Mutations at the interface of a nanobody designed against head decoration protein

The starting design is a 117-residue nanobody (VHH) that sits against its target, head decoration protein, using all three CDR loops and part of its framework.

Target sequence: MTVLTMSPTRGDLLKYELNASYCREAVTLKAGTNYALGSVLGRITASGKYRLSPDAEVVGDEGAEVATAVLIEAVDATAGDRTGLVVARGPAIVSKAALVFDASVDDAAKTAVKHAELSSAGIVPRDTA

Starting binder sequence: QVQLAESGGGLVQPGGSLRLSCSASGGILSIFAMGWYRQAPGKQRELVASIQLEPLEITNYADSVKGRFTISRDNVEKRVYLEMNNLKPEDTAVYYCNAYIDDEEYWGQGTQVTVSS

Predicted complex (target, then binder):
Amino acid sequence: MTVLTMSPTRGDLLKYELNASYCREAVTLKAGTNYALGSVLGRITASGKYRLSPDAEVVGDEGAEVATAVLIEAVDATAGDRTGLVVARGPAIVSKAALVFDASVDDAAKTAVKHAELSSAGIVPRDTA
Amino acid sequence: QVQLAESGGGLVQPGGSLRLSCSASGGILSIFAMGWYRQAPGKQRELVASIQLEPLEITNYADSVKGRFTISRDNVEKRVYLEMNNLKPEDTAVYYCNAYIDDEEYWGQGTQVTVSS
């Protein structure tokens, strides 16, 4: 039995937010990645740009290893920096199933760390229908 | 069925104080967040203050009320308060309790606050 992978919508990802004007932010996404909706992002301290939050510190991208935002639209930044709309603060609830992680976040323990980091920002991942 | 009840509104002179209360009742398992919005005649509803309860308490305030208003909760009774100090005529509005409880959003019916001489 194959379950088709359906592209998640914003409604599949973002289950609750207090106020769109308060919780959402336009940010710069670092070039080199085709970011899916639901991408778990961290902020690079030196540039203020966001990238997929890696499991551990990456030289040159320090700071991004702490997950702080979730992308709520797909953005193809492969060829250059692009603006993306994120949930950057809570109160907000996102679906765990809709989250997309950097390749370095490749097991349950690493995923749990990202969930805890998002929760500390007020963006609470949940198992929601 | 979950219900929200606001109380504490009224008429007050400029510089005065009021305390709004919002109580959540019904078969409630968990409360994620509660807060207050207000709507003055002819204006859009705006966030006043919120308190997120999970995973830990985080409070937020509109810039227009910072330093004058304080949101807090009663840990025992599933209730939040909005302490409103140094009230100004521009704070006149219907104040609505909002809550996200058991994965659903609820609104109260509103309580009038009028700041006038």

All structures and effects on binding are computed rather than measured, and reflect how a predictive model judges the interface. Residues are numbered sequentially along each chain, not by an antibody scheme.

Binder Phe32 lies on a largely nonpolar patch formed by target Tyr16, Pro91, Ala92, Ile93 and Val124, flanked by binder Ala33, Gln52 and Tyr100. Binder Tyr37, Leu47 and Ser50 gather around target Leu18, and binder Asn60 hydrogen-bonds to target Tyr22. Binder Glu54 and Asp103 form salt bridges with target Arg126. This design is the first incumbent, the best so far, on which new mutations are made.

The binder bearing Ile58→Val is predicted to engage the target less tightly than the incumbent does. Ile58, in CDR2, only grazes target Ser120 and Gly122, yet with valine the binder cannot be placed reliably. Such light contacts do not explain the loss.

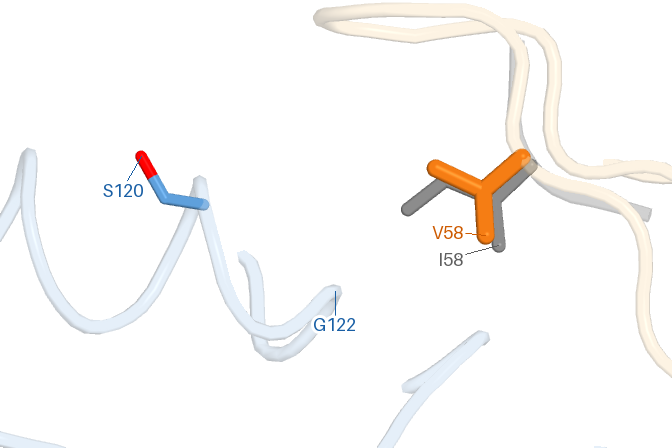
Ile58→Val, with the old side chain in gray, the new one in orange, and target Ser120 and Gly122 in blue. Dashes in these pictures mark polar contacts in a single prediction; a bond that most other predictions lack is treated as absent in the text.

Following Ile58→Leu, the modelled complex shows essentially unchanged binding. Leucine has the same volume as isoleucine and brushes the same target residues, plus Ala121, without packing closely. The incumbent keeps Ile58.

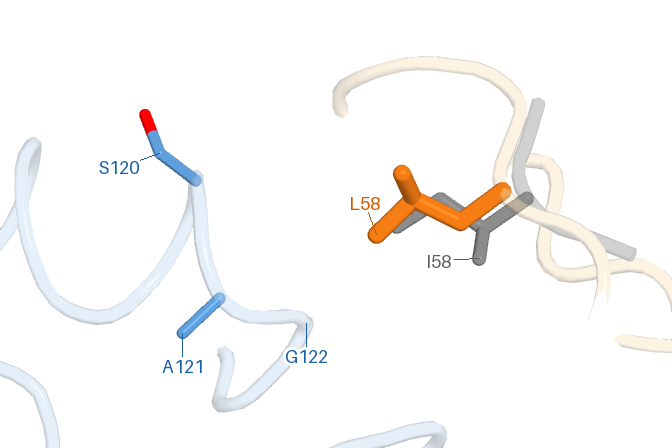
Ile58→Leu beside target Ser120, Ala121 and Gly122.

Gln52→Thr with Tyr100→Thr yields a binder expected to grip the target far less firmly than the incumbent. Gln52 rests on target Pro91 and Gly122 and hydrogen-bonds to the latter's backbone, while Tyr100 covers target Tyr16 and Ile93. No dependable binding mode emerges. Threonine may be too short at either site, but the effects cannot be separated.

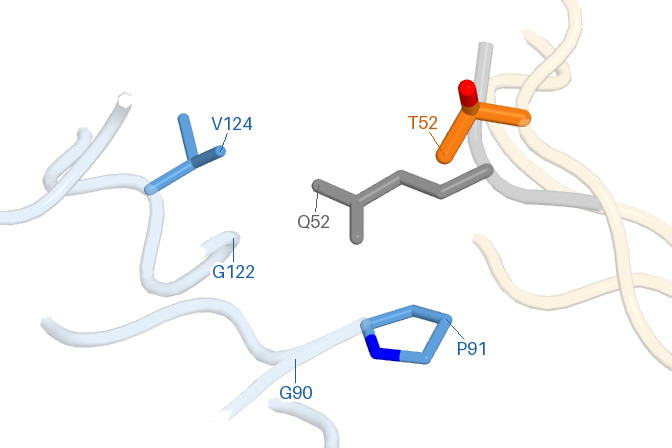
Gln52→Thr laid onto the earlier pose, with target Gly90, Pro91, Gly122 and Val124.

Following Ser50→Lys, the complex is predicted to be much less stable. The small CDR2 serine sits against target Leu18, and the lysine design has no well-defined placement. A charge is probably costly to bury beside this nonpolar side chain.

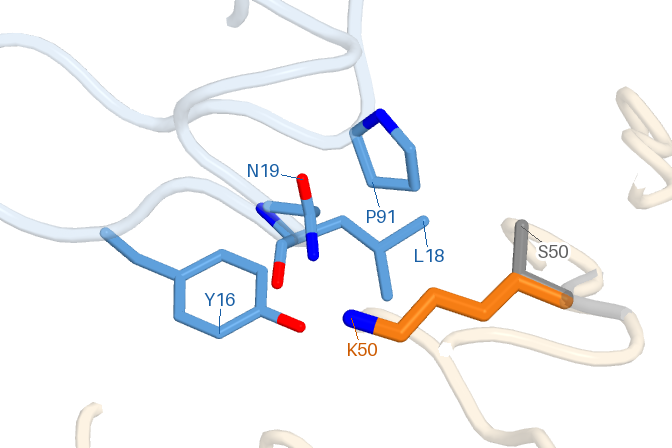
Ser50→Lys laid onto the earlier pose, with target Tyr16, Leu18, Asn19 and Pro91.

Ile58→Phe with Asp103→Asn likely makes a poorer binder than the incumbent. One mutation puts a bulky ring near target Ser120 and Gly122, and the other removes a CDR3 charge that pairs with target Arg126. Either could be responsible, and the new contacts are uncertain.

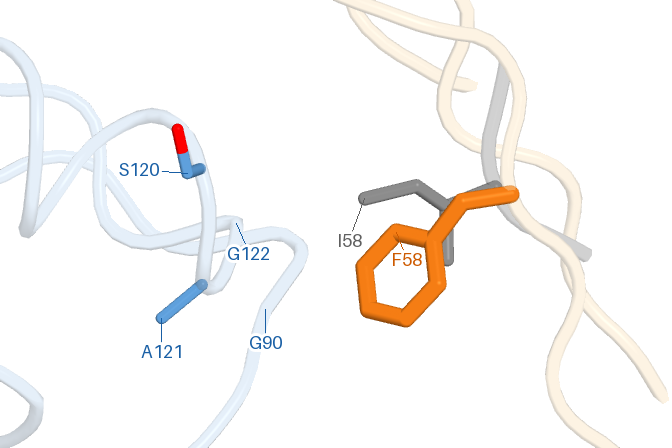
Ile58→Phe near target Gly90, Ser120, Ala121 and Gly122.

In comparison to the incumbent, the binder carrying Phe32→Leu shows a loss of predicted affinity. The CDR1 phenylalanine spans the target patch around Tyr16, Pro91 and Val124, and without it the binder's position becomes doubtful. Leucine is also hydrophobic but presumably cannot cover the surface as a flat ring does.

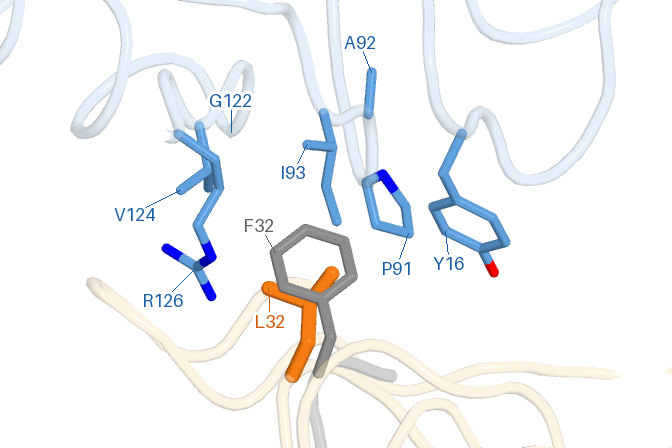
Phe32→Leu among target residues including Tyr16, Pro91, Ile93 and Val124.

The binder bearing Ser50→Trp is predicted to engage the target far more tightly than the incumbent does. Serine reaches only target Leu18, whereas the indole also lies against target Tyr22 and Pro91. Binder Tyr37 and Asn60 cease to pack against target Leu18 and Tyr22, respectively, but the broad, uncharged ring apparently more than compensates. This design becomes the incumbent, and Trp50 is carried forward.

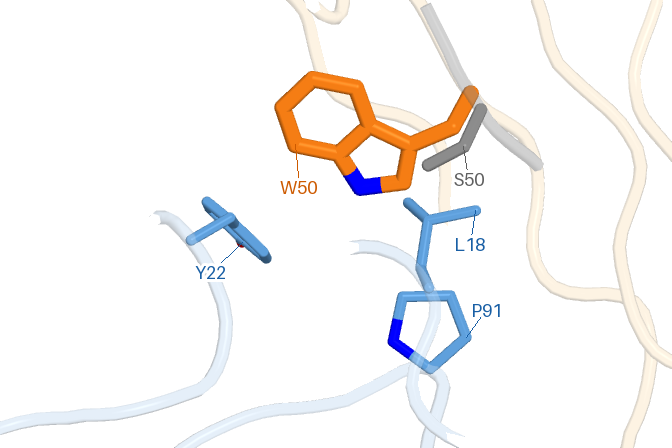
Ser50→Trp with target Leu18, Tyr22 and Pro91.

Following Tyr100→Leu, the modelled complex shows impaired binding. The CDR3 tyrosine meets target Tyr16 and Ile93, both on strands, while leucine retains only Tyr16. The ring seems to supply the reach needed to bridge them.

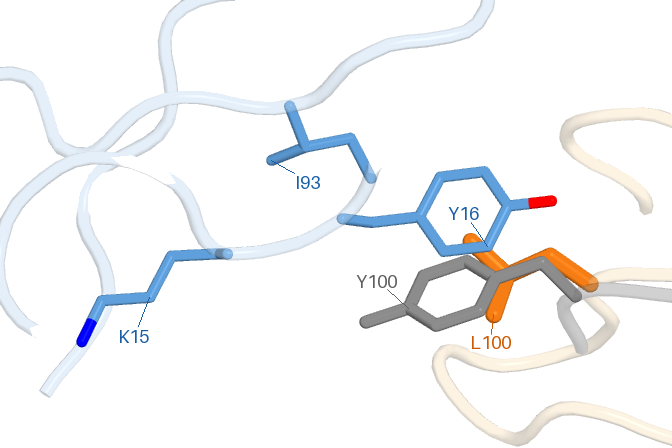
Tyr100→Leu with target Lys15, Tyr16 and Ile93.

Tyr100→Asn yields a binder expected to grip the target much less firmly than the incumbent. Like leucine, asparagine keeps target Tyr16 and loses Ile93. The larger penalty may arise because a small polar amide is a poorer partner for the remaining aromatic surface. Tyr100 stays.

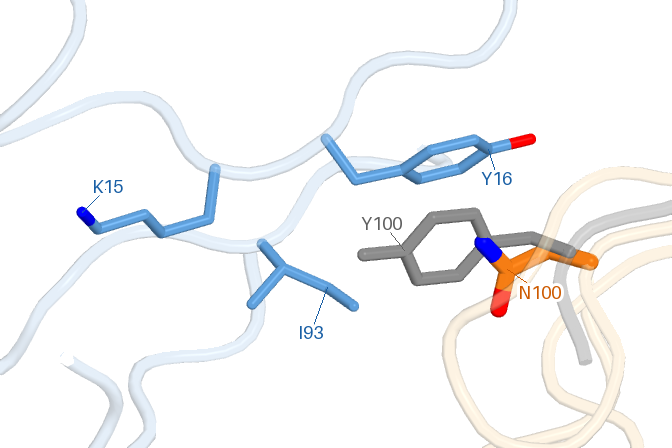
Tyr100→Asn with target Lys15, Tyr16 and Ile93.

Following Gln52→Ser, the complex is computed to be far less stable. The design cannot be positioned with confidence. Serine is probably too short to reach target Pro91 and Gly122 as glutamine does, which is consistent with the earlier design containing Thr52.

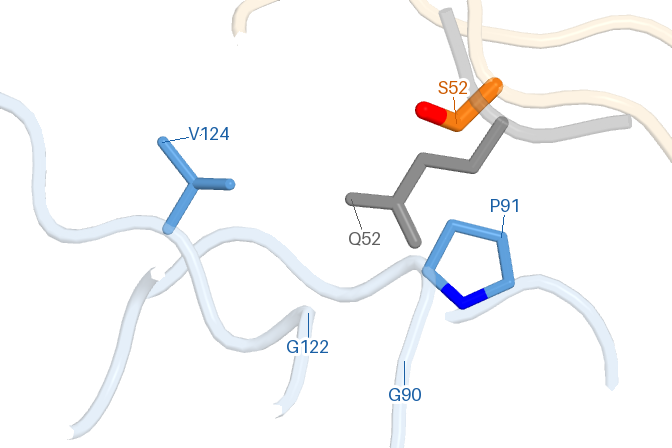
Gln52→Ser with target Gly90, Pro91, Gly122 and Val124.

Glu54→Asp likely leaves the binder on par with the incumbent. The shorter CDR2 side chain still forms the salt bridge with target Arg126, suggesting that this pairing tolerates a change in length. The incumbent keeps Glu54.

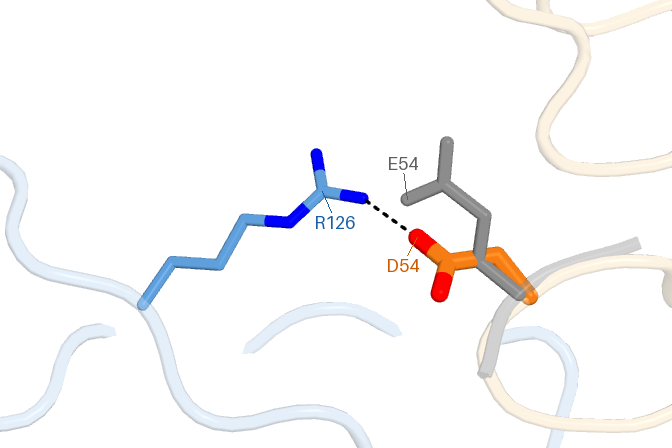
Glu54→Asp beside target Arg126.

In comparison to the incumbent, the binder carrying Ala33→Pro and Glu54→Lys shows a large loss of predicted affinity. Ala33 rests on target Pro91 and Glu54 pairs with target Arg126, but the mutant has no trustworthy pose. Proline could distort CDR1 and lysine could repel the arginine, although neither is tested alone.

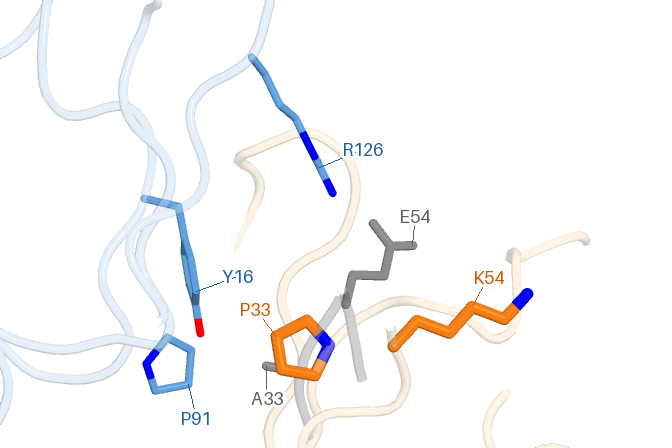
Ala33→Pro and Glu54→Lys laid onto the earlier pose, with target Tyr16, Pro91 and Arg126.

The binder bearing Phe32→Met is predicted to engage the target far less tightly than the incumbent does. Removing the ring from the patch around target Pro91 again leaves the binding mode unresolved. Together with the leucine result, this suggests that a rigid aromatic shape matters here beyond hydrophobicity alone.

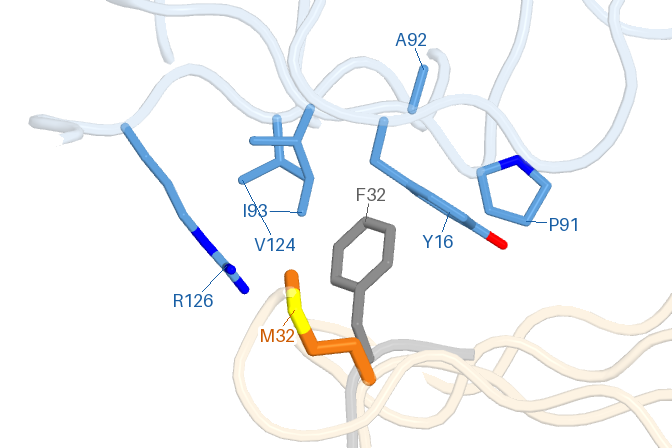
Phe32→Met laid onto the earlier pose, with target residues including Tyr16, Pro91, Ile93 and Val124.

Following Gln52→Met and Ile58→Leu, the modelled complex shows improved binding. Methionine gives up the hydrogen bond to target Gly122 but still packs against it and Pro91, and adds Val124, so reach may matter more than polarity. Ile58 has no persistent contact in the incumbent, whereas Leu58 skims target Ser119 through Gly122. Binder Trp50 gains a hydrogen bond to target Tyr22 and contact with target Gly90, and binder Pro55 now meets target Val124. The earlier neutrality of Leu58 points toward methionine, but that comparison lacked Trp50 and does not settle the credit. Both mutations enter the incumbent.

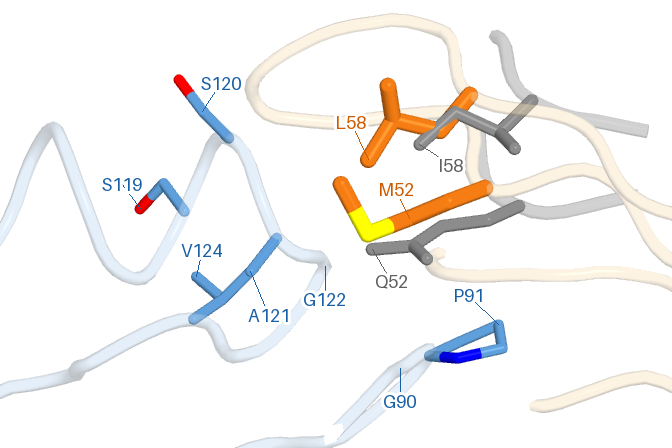
Gln52→Met and Ile58→Leu with target residues including Pro91, Ser120, Gly122 and Val124.

Ala33→His with Glu105→Arg yields a binder expected to grip the target more firmly than the incumbent. Histidine keeps alanine's contact with target Pro91, and both new side chains pack against and hydrogen-bond to target Tyr16. Where Glu105 in CDR3 scarcely reaches target Leu18, the longer arginine donates hydrogen bonds to the backbone of target Glu17 and Leu18. Binder Leu58 also settles onto target Ser120, while binder Tyr37 loses its bond to the target Leu18 backbone and binder Met52 leaves target Pro91. The new polar network plausibly outweighs these losses, though each mutation's share is unknown. Both are carried forward.

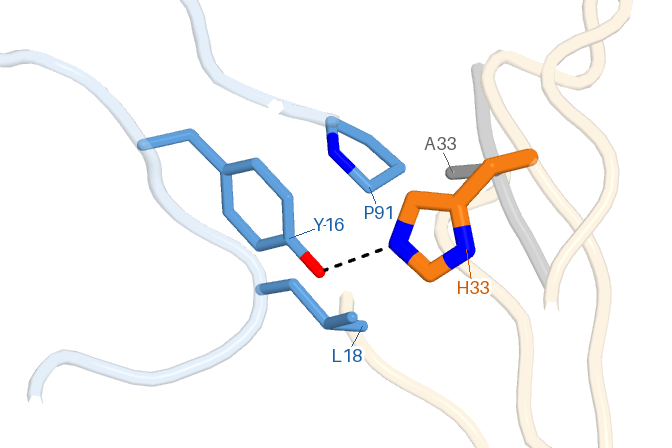
Ala33→His with target Tyr16, Leu18 and Pro91.

Following His33→Ser and Arg105→Asp, the complex is predicted to be less stable. Serine retains only target Pro91 and aspartate just grazes target Tyr16, so the hydrogen bonds from both positions disappear. Binder Met52 regains target Pro91, but binder Tyr37 loses a hydrogen bond to target Asn19 and binder Leu58 no longer packs against target Ser120. The shorter pair apparently cannot sustain the network, and the incumbent stands.

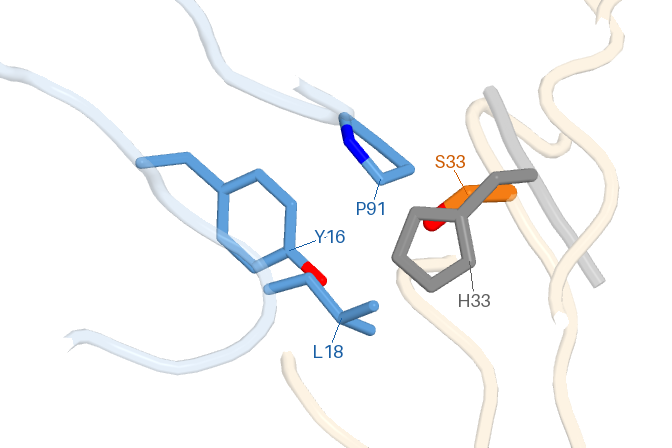
His33→Ser with target Tyr16, Leu18 and Pro91.

The best design overall carries Ala33→His, Ser50→Trp, Gln52→Met, Ile58→Leu and Glu105→Arg. It has a confidently modelled interface and is predicted to bind far better than the starting design.

Final binder sequence: QVQLAESGGGLVQPGGSLRLSCSASGGILSIFHMGWYRQAPGKQRELVAWIMLEPLELTNYADSVKGRFTISRDNVEKRVYLEMNNLKPEDTAVYYCNAYIDDERYWGQGTQVTVSS

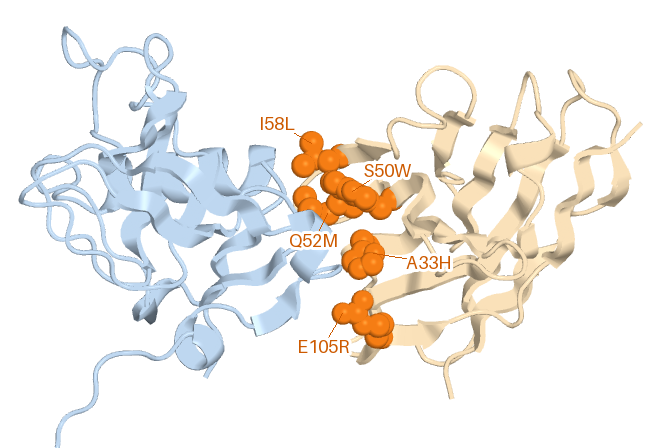
The whole final complex, with the target in pale blue, the binder in pale orange, and side chains that differ from the start as orange spheres.

Against this target, the predictions favor an aromatic core on the binder: Phe32 on the patch around target Pro91, Trp50 across target Leu18, Tyr22 and Pro91, and Tyr100 bridging target Tyr16 and Ile93. Around that core they favor a long, uncharged side chain such as methionine at binder position 52, accompanied by leucine at 58. Binder His33 and Arg105 are favored as a pair, both hydrogen-bonding to target Tyr16 while the arginine also reaches the adjacent backbone. Binder Asp103 supplies the salt bridge to target Arg126 that persists in the final design, and either acidic residue appears acceptable at binder position 54. The predictions argue against replacing the rings at binder positions 32 and 100 with nonaromatic side chains, shortening 52 or 58, and placing lysine at 50.